Biochemist: What are the two sequences?

Structural biologist: The target is a mycobacterial protein containing a bacteriophage CI repressor N-terminal domain: MTTTYQIRWIPQAVENLLHNHDIQTRNELAKVLGVGRSTVYDAFDDDWSGNASIKVLAAMAGHFRVPLARLVTEPGRR

The starting binder is an antibody Fv: VH: EVQLQQSGPELVKPGASVKISCKTSGYTYKFYIMYWVKQSLGKSLEWIGGNTPGTDYTTYKQFFKGKATLTVDKSSSTAYMELRSLTSEDSAVYYCARGDQFPSNYIDFWGQGTSVTVSS VL: DIVMTQSQKFMSTSVGDRVSVTCKSSQNIYKDLAWYQQKPGQSPKALIYSATKRASGVPDHFTGSGSGTDFTLTISNVQSADLAEYFCQQYSDSTRTFGGGTKLEIK

Biochemist: Where do they meet?

Structural biologist: The site spans target helices bearing Glu15, His19, Arg26 and Tyr41, a loop from Asp22 to Thr25, and an acidic loop from Phe44 to Trp48. Antibody residues carry H: or L: and are numbered sequentially along each chain. All structures and binding changes here are computed, and none is confirmed by measurement.

Biochemist: What does H:F31K + H:Q101K do?

Structural biologist: Predicted affinity is higher, making this the best design so far. In CDR-H3, H:Lys101 gives up the glutamine's hydrogen bond to Glu15 but still lies against it, plausibly a good charge match. Position 31 in CDR-H1 only grazes the target with either residue. The swaps come together, so neither takes sole credit.

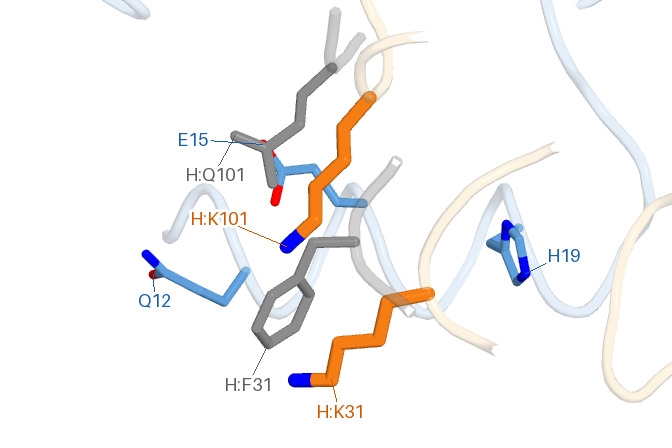
H:Q101K and H:F31K near Gln12, Glu15 and His19, with old side chains gray, new ones orange and target residues blue. In every panel, a dashed line is a polar contact in that particular model; the text follows the consensus of the predictions, so the two can differ.

Biochemist: How about H:Y35L + L:Y30F on that background?

Structural biologist: Computed binding is about unchanged, so neither is kept. H:Tyr35 hardly reaches Gln24, leaving little to lose. In CDR-L1, L:Phe30 rests on Arg37, Ser38 and Tyr41 as the tyrosine does, suggesting the hydroxyl is dispensable.

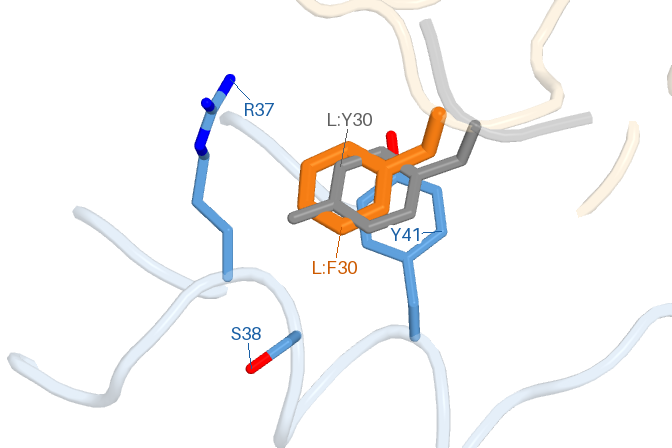
L:Y30F beside Arg37, Ser38 and Tyr41.

Biochemist: And H:N105A + L:D32N?

Structural biologist: This is a far poorer predicted binder, with no reliable placement on the target. L:Asp32 forms a salt bridge with Arg26 and both hydrogen-bonds to and leans on Tyr41, whereas H:Asn105 just brushes Gln24 and Thr25. Asparagine keeps aspartate's shape without its charge, so I suspect the lost bridge.

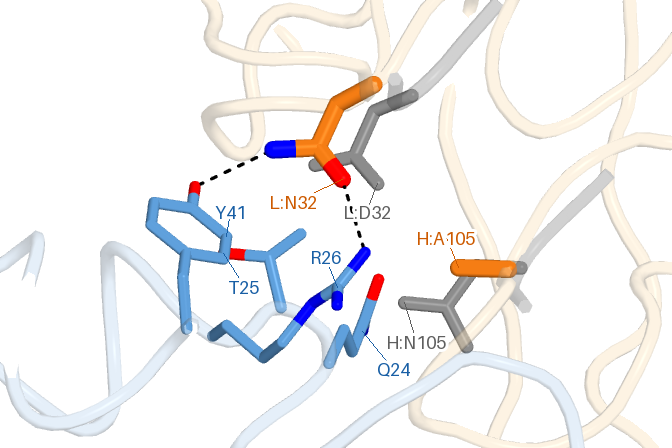
L:D32N and H:N105A with Gln24, Thr25, Arg26 and Tyr41.

Biochemist: What about H:Y57N + H:N105Y?

Structural biologist: The pair is predicted to be tolerated, without gain, and is set aside. H:Asn57 retains the tyrosine's contact with Asp22. H:Tyr105 covers Gln24 and Thr25 and bonds to the Ile23 backbone, but H:Thr55 lets go of Asp22 and H:Phe102 of Thr25. The gains and losses may cancel.

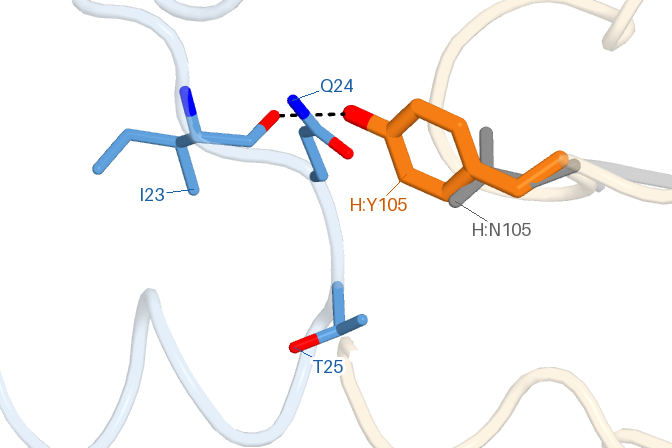
H:N105Y beside Ile23, Gln24 and Thr25.

Biochemist: What happens with H:P103K + L:Y30M?

Structural biologist: Computed binding goes down. H:Pro103 nestles against Arg26 and Trp48, while lysine merely skims Asp46 and Asp47. L:Met30 keeps Arg37 and Tyr41 but loses Ser38. Flexible chains probably fit these surfaces less snugly than the rings do.

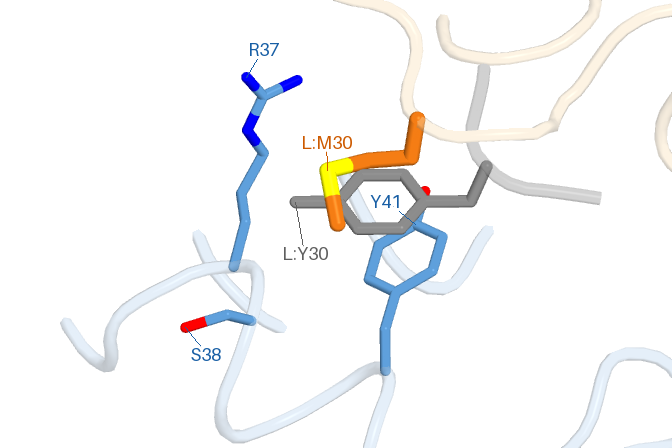
L:Y30M with Arg37, Ser38 and Tyr41.

Biochemist: And H:T55E + L:D32F?

Structural biologist: Predicted affinity is much lower, and no convincing complex emerges. Phenylalanine cannot supply the salt bridge to Arg26 or the hydrogen bond to Tyr41. Glutamate, replacing a threonine bonded to Asp22, could also repel that acid.

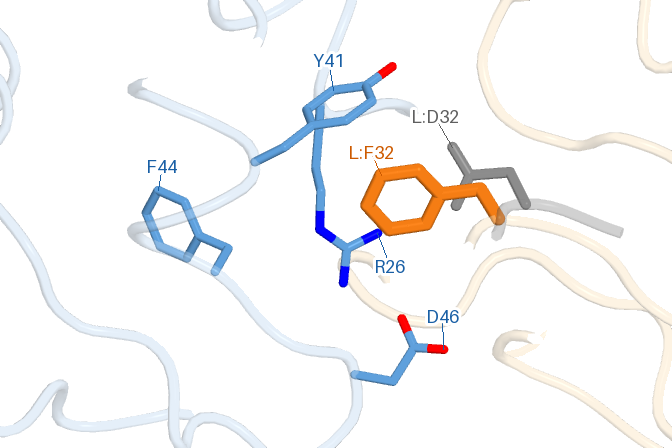
L:D32F amid Arg26, Tyr41, Phe44 and Asp46.

Biochemist: How does H:N105L + L:D32M fare?

Structural biologist: It is expected to be a much weaker binder, and its position is uncertain. Every replacement of L:Asp32 removes the charge facing Arg26 and gives this result. That implicates the aspartate, although each comes with a second swap.

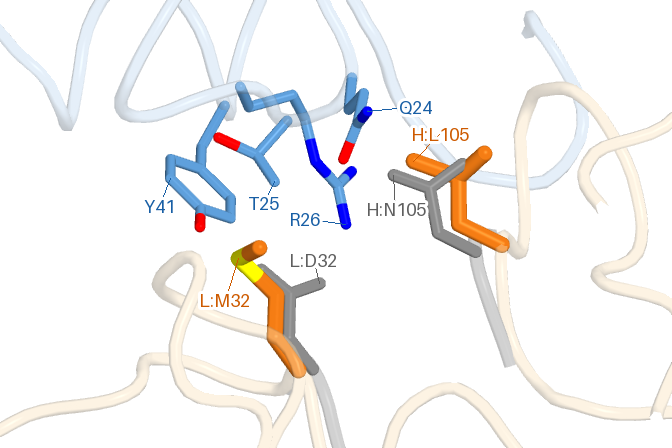
H:N105L and L:D32M, laid onto the earlier design's pose, with Gln24, Thr25, Arg26 and Tyr41.

Biochemist: What does H:S104R + L:R96A give?

Structural biologist: Predicted affinity stays about level, and the best design so far stands. Where serine hydrogen-bonds to Asp46, H:Arg104 lies along that residue and bonds to its backbone. In CDR-L3, L:Ala96 loses the arginine's bond to Gln24. Either both changes are minor or they offset each other.

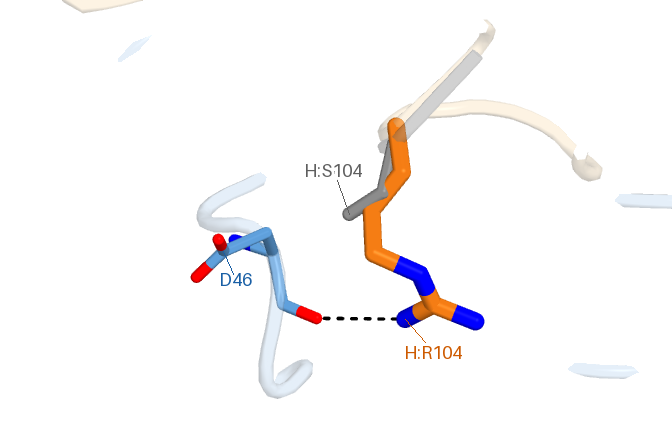
H:S104R next to Asp46.

Biochemist: And H:T52S + L:N28V?

Structural biologist: Computed binding hardly moves, so these are left behind too. Lacking threonine's methyl, H:Ser52 has only glancing contact with His19, and L:Val28 drops a faint contact with Arg37. Neither contact seems to contribute much.

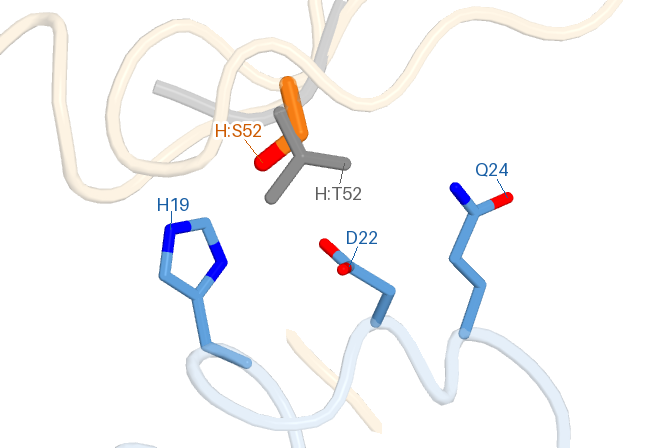
H:T52S near His19, Asp22 and Gln24.

Biochemist: What about H:Y57W + H:P103L?

Structural biologist: The mutant is a poorer predicted binder. H:Trp57 reaches His19 and Gln24 and bonds to Asp22, while H:Leu103 keeps Arg26 but trades Trp48 for Phe44. The antibody shifts, losing heavy-chain contacts with His19, Asn20 and Gln24. Added bulk may displace it, or the loop may need proline's rigidity.

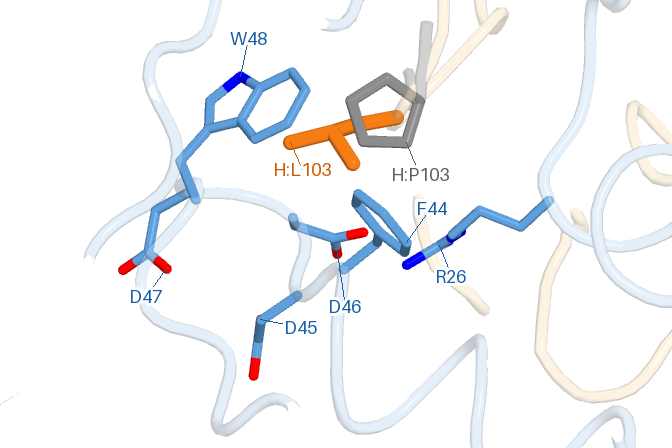
H:P103L with Arg26, Phe44, Asp45, Asp46, Asp47 and Trp48.

Biochemist: How about H:S104D + L:Y91L?

Structural biologist: This is predicted to be damaging. H:Asp104 loses the serine's bond to Asp46, and L:Ser50 loses its own as well. Position 91 remains marginal to Thr25. Repulsion from the acidic loop is a likely cause, consistent with arginine being accommodated at 104.

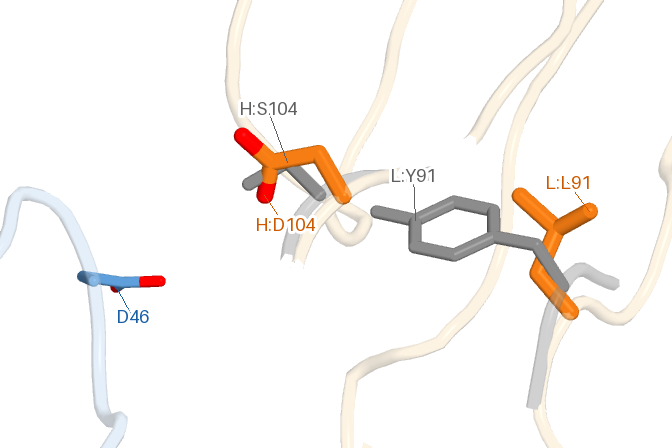
H:S104D and L:Y91L with Asp46.

Biochemist: And H:G54D + L:R96Y?

Structural biologist: Computed binding goes up, and this becomes the best design so far. In CDR-H2, H:Asp54 bonds to Gln12 where glycine has no lasting contact, though it sits near the like-charged Glu15. L:Tyr96 preserves the bond to Gln24 and adds ring contact with Thr25. Nearby, H:Thr55 now bonds to His19, and H:Tyr57 touches His19 and bonds to Asp22. These gains apparently outweigh some lost heavy-chain contacts, but I cannot divide the credit.

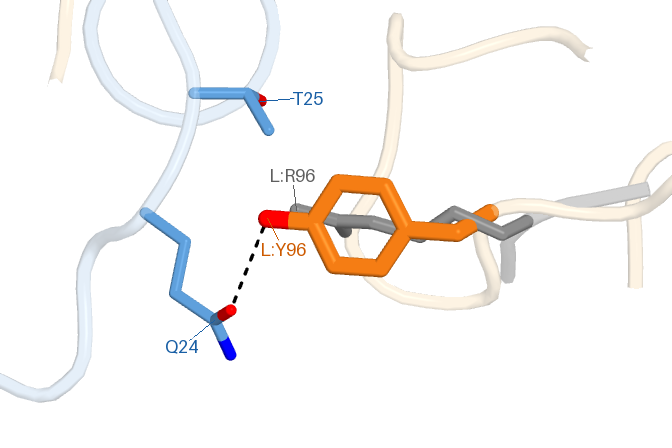
L:R96Y beside Gln24 and Thr25.

Biochemist: From there, what does H:Y57F + L:S94A do?

Structural biologist: Predicted affinity is lower. H:Phe57 still touches Asp22 but loses the hydrogen bond to it, along with the contacts to His19 and Gln24. L:Ala94 loses the serine's bonding to Glu28. Either hydroxyl could matter. Asparagine is tolerated at 57 in the earlier background, but there the tyrosine makes no such bond.

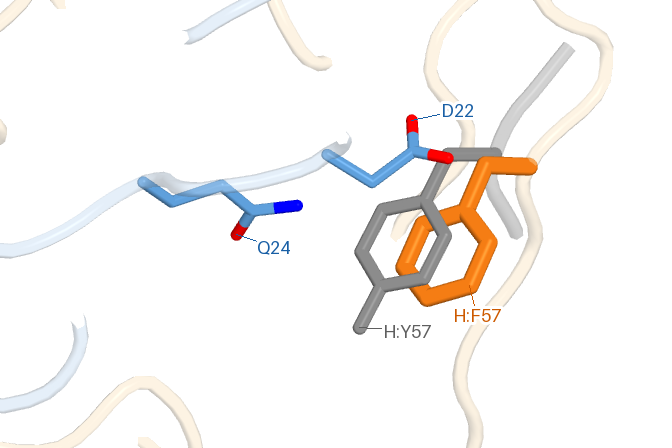
H:Y57F with Asp22 and Gln24, the old binder laid onto the new pose.

Biochemist: What about L:S50E + L:Y96K?

Structural biologist: It is expected to be a weaker binder. In CDR-L2, L:Glu50 gains a salt bridge to Arg26, but replaces a hydrogen bond to Asp46 with an acid close to both Asp45 and Asp46. L:Lys96 holds Gln24 without covering Thr25. Repulsion and lost packing may outweigh the new bridge.

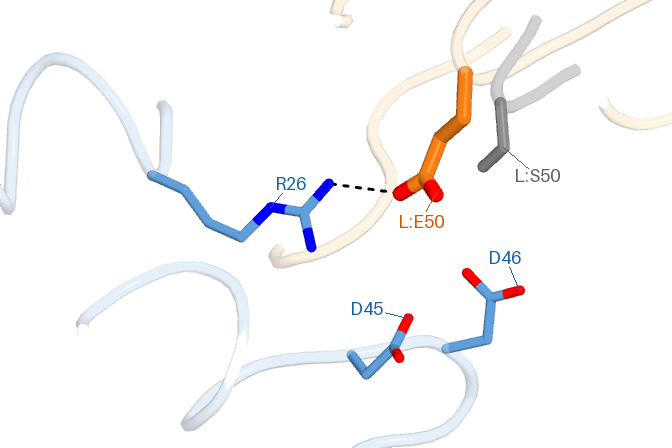
L:S50E among Arg26, Asp45 and Asp46.

Biochemist: And L:S92G + L:Y96Q?

Structural biologist: Computed binding goes down. The backbone bond from position 92 moves from Thr25 to Asn27, and L:Gln96 keeps no stable contact in place of the tyrosine's hold on Gln24 and Thr25. The CDR-H2 bonds to His19 and Asp22 also disappear, so loosening CDR-L3 may unsettle the wider interface.

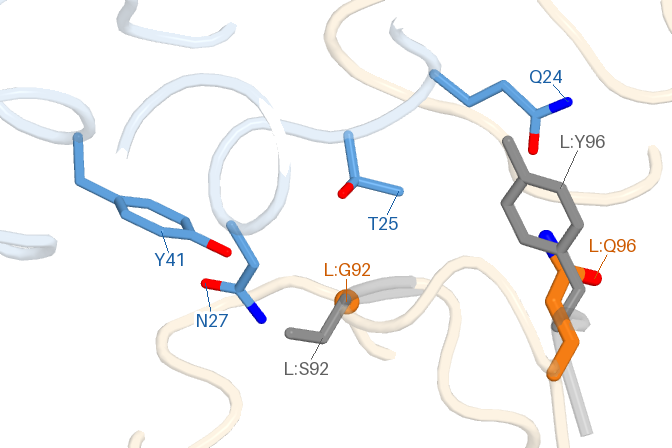
L:S92G and L:Y96Q with Gln24, Thr25, Asn27 and Tyr41.

Biochemist: How does H:N105E + L:Y49S fare?

Structural biologist: Predicted affinity is far lower. H:Asn105 in this background bonds to the Gln24 backbone, whereas glutamate lies on Thr25 and bonds to the Arg26 backbone. The framework residue L:Tyr49 only grazes Asp46, and serine loses even that. L:Lys31 also loses its salt bridge to Asp45. These changes do not readily explain so large a drop.

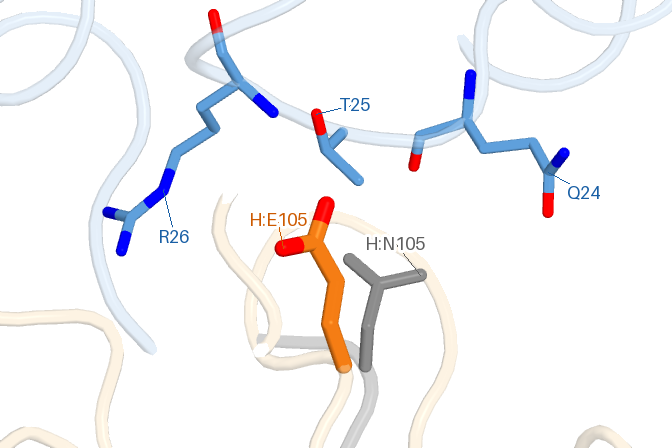
H:N105E beside Gln24, Thr25 and Arg26.

Biochemist: Which design comes out best overall?

Structural biologist: The one carrying H:F31K + H:G54D + H:Q101K + L:R96Y. It is a far better predicted binder than the start, with a confidently modelled interface: VH: EVQLQQSGPELVKPGASVKISCKTSGYTYKKYIMYWVKQSLGKSLEWIGGNTPDTDYTTYKQFFKGKATLTVDKSSSTAYMELRSLTSEDSAVYYCARGDKFPSNYIDFWGQGTSVTVSS VL: DIVMTQSQKFMSTSVGDRVSVTCKSSQNIYKDLAWYQQKPGQSPKALIYSATKRASGVPDHFTGSGSGTDFTLTISNVQSADLAEYFCQQYSDSTYTFGGGTKLEIK

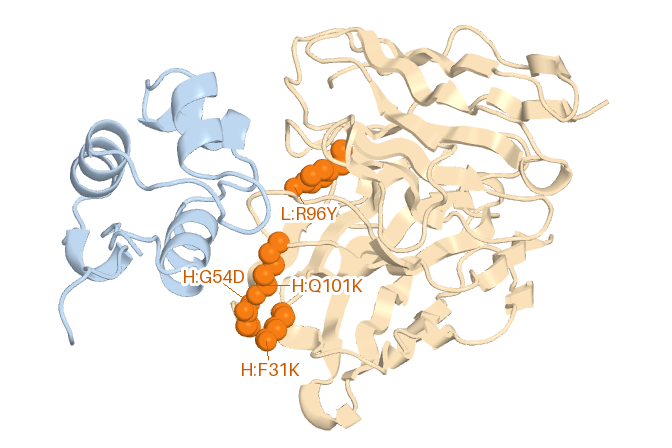
The final complex, with the target pale blue, the binder pale orange and side chains that differ from the start as orange spheres.

Biochemist: So what does this target want?

Structural biologist: The predictions favor an acid at L:32 facing Arg26 and Tyr41, and an aromatic ring at L:30. They favor compact H:Pro103 against Arg26, Phe44 and Trp48, beside H:Phe102, which fills the same hydrophobic patch but is never varied. Tyrosines at H:57 and L:96 combine packing with hydrogen bonding along the Asp22 to Thr25 loop. H:Lys101 forms a salt bridge with Glu15 in the final model, H:Asp54 bonds to Gln12, and L:Ser94 bonds to Glu28.

Facing Asp45 and Asp46, the predictions favor hydrogen-bond donors or positive charges, such as H:Ser104, L:Ser50, L:Lys31 and L:Lys53. With the caveat that every swap is judged in a pair, they argue against adding acids near that loop, lengthening the side chain at H:103, stripping the hydroxyls from H:57 and L:94, and above all neutralizing L:Asp32.